Designing an antibody Fv against Helicobacter ganmani Cas1

The target is the CRISPR-associated endonuclease Cas1 from Helicobacter ganmani, possibly a single domain of it: MFDAAFRTLFLSTPARLSLEDKHLCIVQKDKESVKIPLVDILCVMLESHQITLTNALLNAFAQYKIILFACDESHLPSGLFMPFLGQFRGFKQ

The starting Fv, with VH and VL each numbered sequentially: VH: QVQLKQSGPGLVAPSQSLSITCTVSGFPLSELFVSWVRQPPGKGLEWLGVIYLIGDTDYNSALKSRLTISKDNSKSQVFLKMNSLQSEDTARYYCASAKVRPYGMAYWGQGTSVTVSA VL: DVLMTQSPLSLPVSLGDQASISCRSSQSLQYSNGNALLEWYLQKPGQSPKLLIYKASNRASGVPNRFSGSGSGTDFTLKISRVEAEDLGVYYCFQSFTNSSTFGGGTKLEIK

In silico complex, binder last:
């Protein structure tokens, strides 16, 4: 039995990403929506440049220790989003 | 090995507030989800809420207006505050924690017995 | 809120018997990837609850293989292949699918 919380998601086509309860909701043209529990996701690769997402989803990725990669036109990671390590209050000063 | 130790008052006057502290050791609190669960005498378990890694919370929808869960990662402490207590809030209150992977409330405190009486 | 209904409420058994406990949710707990966020807990008399099963069918660390979970959608089952004295207590199902998580009402496993 393997732990299903370590999946990498590759999003290679246009999509709208949002948070619904405790899962990632993925909406793509002419396809049924897909719902994946956040506990099953290790990281997300945004290979398409036509992906939108909500700030609520990004915050949820932080709460579940999910890393998000933005990719360039060659499908190579060019940026990432990851949670703070608990030192954010010092930055508000 | 995650360990949870609870502290707080055992007797609370009606309409007052309850405050319970859960102290986590053996694992970083910043990497744990922590839930609160209560059990009235002779009855089943009731989930109260959860605090996530960065501090967001979710609450039992019926009790949401009276509950606050917070934490201090530097002290490895999670706090439950419940306002406007009545006799039906008499219960044993537990903190329980889960790692994100694998998920599930695998680590439980010993529980805090709370009695609400005049 | 998601209502979790357990049956039976009390399950008298003899040691060595097979036991089966049912949990039904008022809405599907199933995700598109086939997983369900349904957990089982055992509370022995005078003790804190103990996680047995997560994601409907995965045994938690240290849980004997005589415990097995199954089900999908709205119907879930916990089975104990050979009941031992240490298995006696109250079993709770739990959904963490929605933001307001809920326990079932409990099933007491007791000696006949």

Every structure and outcome here is a computed prediction, and none comes from an experiment.

What happens when the starting design takes VL N35D/N99I, in CDR-L1 and CDR-L3? The pair is predicted to be very harmful and is dropped. VL N35 hydrogen-bonds to target D40 and VL N99 to target D21, but the mutant cannot be placed reliably. An aspartate may repel D40, and isoleucine may suit D21 poorly, though their effects cannot be separated.

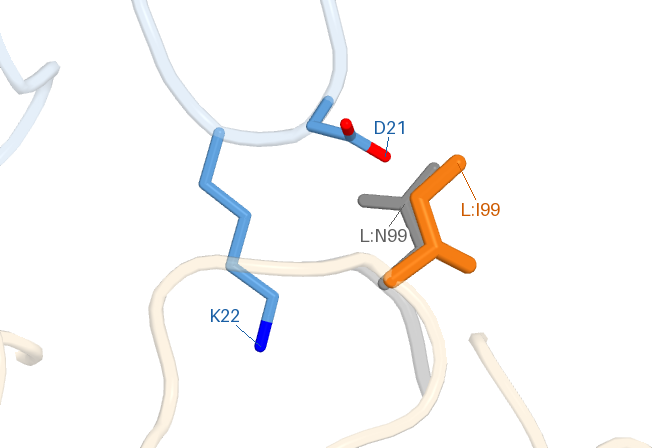
VL N99I overlaid on the earlier pose near target D21 and K22, with the old side chain gray, the new one orange and target residues blue. In every panel, a dashed line is a polar contact in that particular model; the discussion ignores those that don't recur across predictions.

How does VH R101S, in CDR-H3, fare? It is predicted to be deleterious, so arginine stays. Arginine hydrogen-bonds to the target backbone at I41, Y64 and K65 and lies against L42, whereas serine meets only target F6. Serine is probably too short to reach those backbone groups.

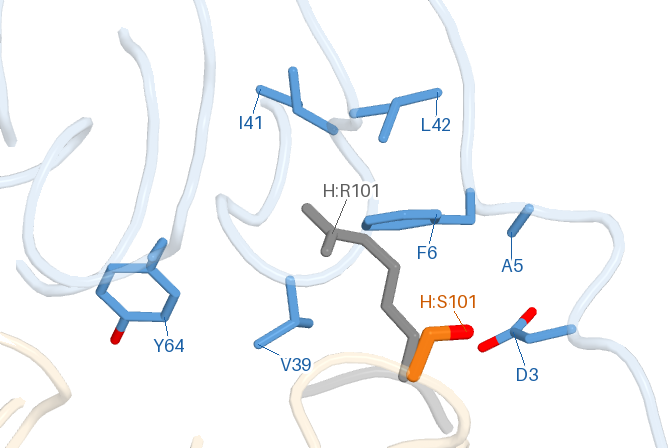
VH R101S with target F6, I41, L42 and Y64.

What about VL R59S, in CDR-L2? The prediction is neutral, and the mutation is not kept. Neither residue makes lasting contact with the target, which likely explains the indifference.

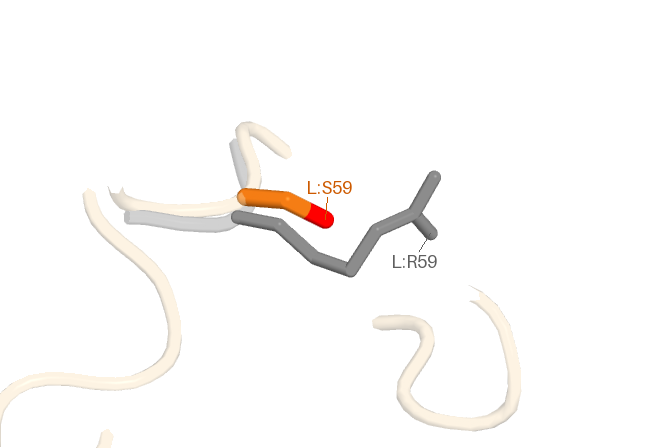
VL R59S, with no target residue close enough to show.

What comes of VH I54L/P102R, spanning CDR-H2 and CDR-H3? This pair is predicted to be beneficial and enters the working design. Leucine preserves the contacts with target A62 and Q63, and its backbone adds a hydrogen bond to target R89. Arginine grazes target F6 and V39, where proline has no regular partner.

Elsewhere, VH Y103 gains packing and a hydrogen bond with target D40, while VL gives up some contacts, including the salt bridge from its K55 to that aspartate. With the changes so spread out, neither mutation can take the credit alone.

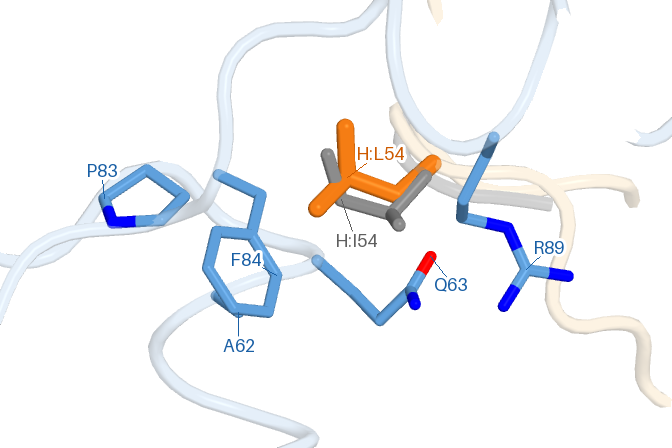
VH I54L with target A62, Q63 and R89.

How does the new working design respond to VH Y52R/R101L? The round is predicted to be strongly deleterious, and both mutations are discarded. VH Y52 rests against target Q63 and Y64, and VH R101 bonds to the target backbone; the mutant has no dependable placement. Losing both an aromatic ring and a hydrogen-bonding side chain is a plausible cause.

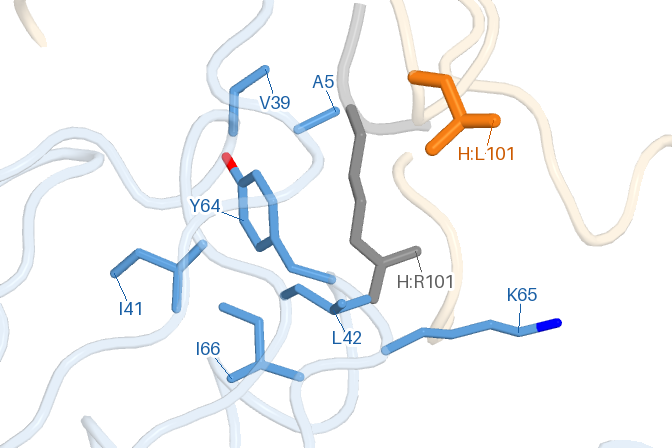
VH R101L overlaid on the earlier pose near target I41, L42 and K65.

And VL N99L on its own? It is predicted to be very harmful, so asparagine remains. Leucine still touches target D21, but the hydrogen bond from its backbone is gone. The Fv also shifts, and VH L53, G55 and D56 lose their backbone bonds to target Q63. Together with the earlier isoleucine round, this suggests that a hydrophobic residue fits poorly beside D21.

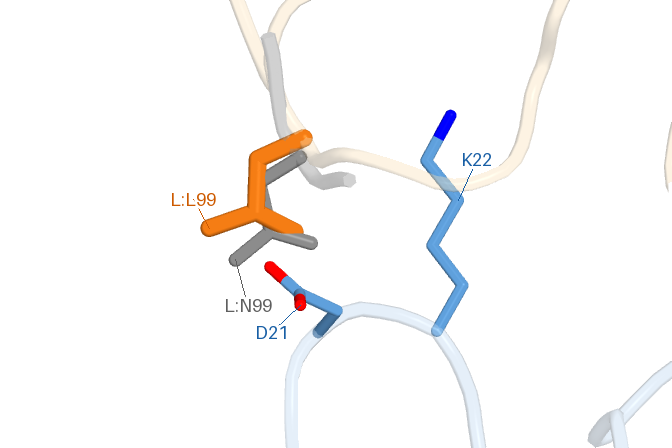
VL N99L with target D21 and K22.

Two residues along, what does VL S101L do? The change is predicted to be harmful and is set aside. Serine hydrogen-bonds to target K22, which leucine merely brushes. The lysine presumably favors a hydroxyl partner over a hydrocarbon.

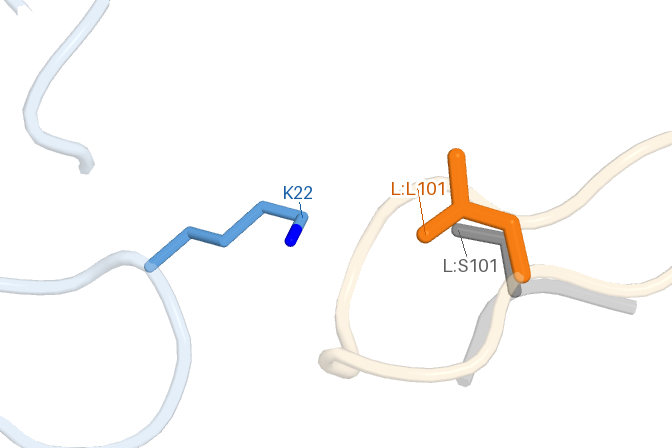
VL S101L with target K22.

What if CDR-H3 takes a larger ring, with VH Y103W? This is predicted to be deleterious, and tyrosine is retained. Tryptophan keeps the packing against target V39 and D40 and the hydrogen bond to D40, and it also reaches target P37. VH V100 and VL K55 gain contacts, while VH L53 loses a backbone bond to target Q63. These changes, mostly gains, do not readily explain the outcome.

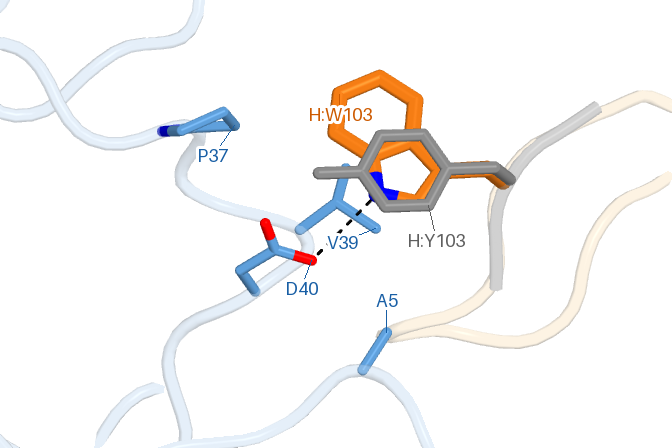
VH Y103W with target P37, V39 and D40.

What follows from VL T98V, in CDR-L3? It is predicted to be harmless, but brings no gain and is not adopted. Both residues sit against target D21. Valine has nearly the shape of threonine, so the hydroxyl appears dispensable.

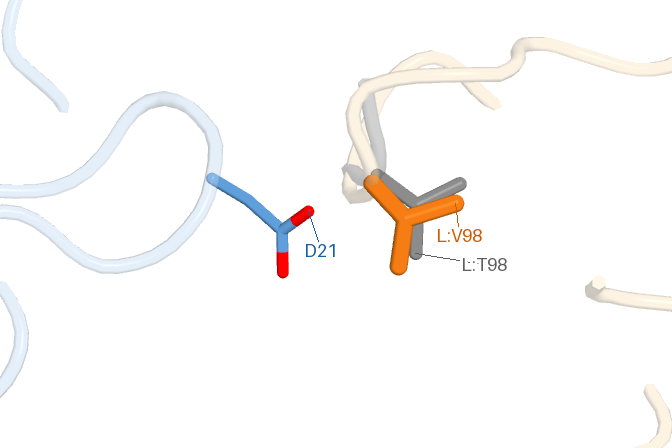
VL T98V with target D21.

How does VH Y52Q turn out? It is predicted to be severely deleterious and is rejected. Tyrosine lies against target Q63 and Y64, and with glutamine no trustworthy arrangement emerges. This single mutation suggests that the broad aromatic surface matters, a reading that also fits the round with arginine here.

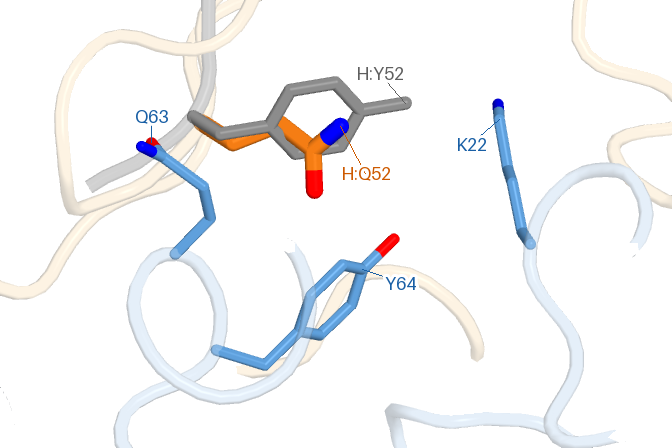
VH Y52Q overlaid on the earlier pose near target K22, Q63 and Y64.

What about VH D56T together with VL F97Y? The combination is predicted to be neutral, leaving the working design unchanged. Threonine maintains aspartate's contacts with target N59 and Q63 and adds a hydrogen bond to Q63. Tyrosine leans on target H23 as phenylalanine does, but without the backbone hydrogen bond. The two effects may be small, or they may cancel.

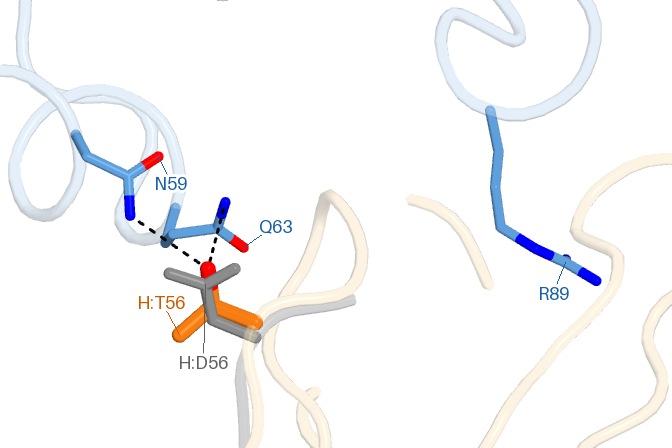
VH D56T with target N59, Q63 and R89.

Where does VH L53H/Y103I lead? The pair is predicted to be highly harmful and goes no further. VH L53 lines target Q63, Y64 and K65, and VH Y103 covers target V39 and D40, but the mutant's position is too uncertain to assign contacts. Isoleucine cannot supply tyrosine's hydrogen bond, and histidine may fit leucine's place badly; either could be responsible.

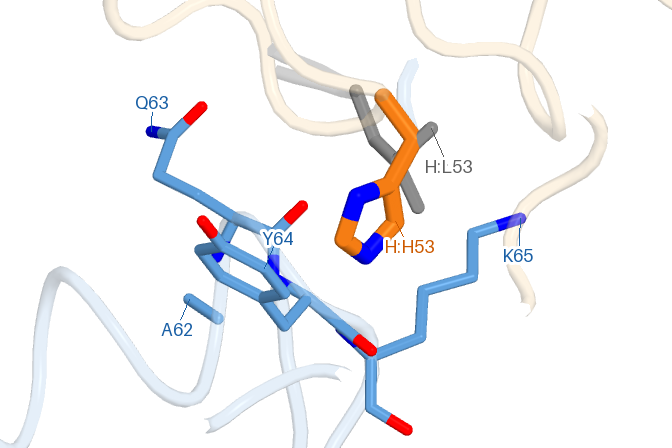
VH L53H overlaid on the earlier pose near target Q63, Y64 and K65.

What is the effect of VL F97N, in CDR-L3? It is predicted to be helpful and joins the working design. Asparagine gives up the ring's packing against target H23 but retains the backbone hydrogen bond. VH V100 now meets target K65, VL L37 meets target V39, and VL K55 regains its salt bridge to target D40, although VH R101 loses its bond to target I41. A smaller residue may let the surrounding loops settle more favorably.

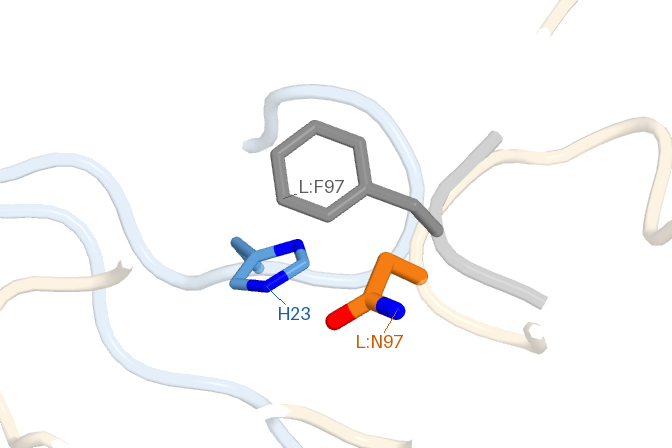
VL F97N with target H23.

How does this working design take VH F33P/R101H, in CDR-H1 and CDR-H3? The pair is predicted to be very deleterious and is left out. Proline loses phenylalanine's contact with target Y64, while histidine still bonds to the target backbone and touches L42. The Fv moves, separating VH L53 from target Y64 and breaking a salt bridge between VH R102 and target D3. Proline is a reasonable suspect, but this round does not isolate it.

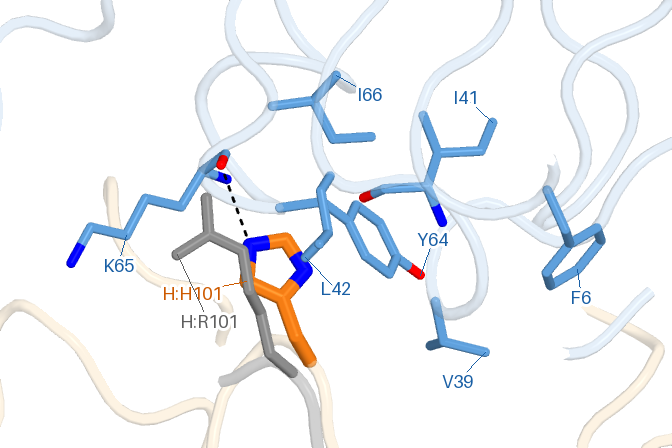
VH R101H with target I41, L42 and K65.

What does VH R101L do alone? It is predicted to be harmful, so arginine is kept. Arginine lies against target F6 and L42 and bonds to the backbone of target K65, whereas leucine only skims target D3. As with serine, the cost probably reflects lost reach and hydrogen bonding.

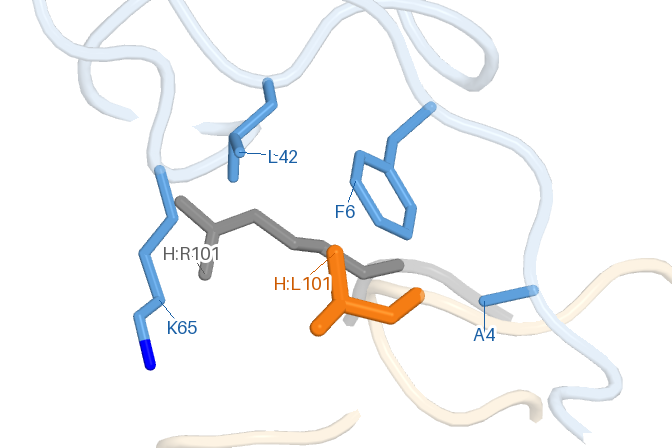
VH R101L with target F6, L42 and K65.

The best design overall carries VH I54L/P102R and VL F97N, has a confidently modelled interface, and is predicted to improve on the start: VH: QVQLKQSGPGLVAPSQSLSITCTVSGFPLSELFVSWVRQPPGKGLEWLGVIYLLGDTDYNSALKSRLTISKDNSKSQVFLKMNSLQSEDTARYYCASAKVRRYGMAYWGQGTSVTVSA VL: DVLMTQSPLSLPVSLGDQASISCRSSQSLQYSNGNALLEWYLQKPGQSPKLLIYKASNRASGVPNRFSGSGSGTDFTLKISRVEAEDLGVYYCFQSNTNSSTFGGGTKLEIK

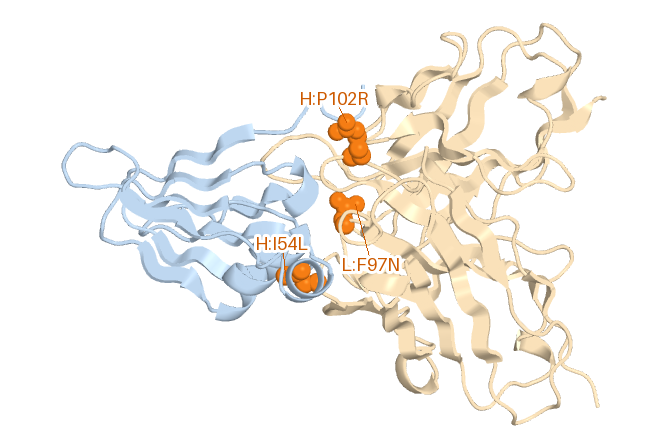
The whole final complex, with the target pale blue, the binder pale orange and side chains that differ from the start as orange spheres.

So what does this target want from a binder? Around target Q63 and Y64, the predictions favor an aromatic ring at VH 52, accompanied in the best design by VH F33, L53 and L54 and by hydrogen bonds from the CDR-H2 backbone. They favor a long hydrogen-bond donor, arginine, at VH 101 to reach the target backbone, and tyrosine at VH 103 against target V39 and D40. Facing target D21, K22 and H23, they prefer small polar residues: VL N97, N99 and S101.

VL 59 and 98 appear tolerant of the replacements tried. The predictions argue against leucine at VL 99 or 101, losing the ring at VH 52, shortening VH 101 to serine or leucine, and enlarging VH 103 to tryptophan, even though the larger ring touches more of the target.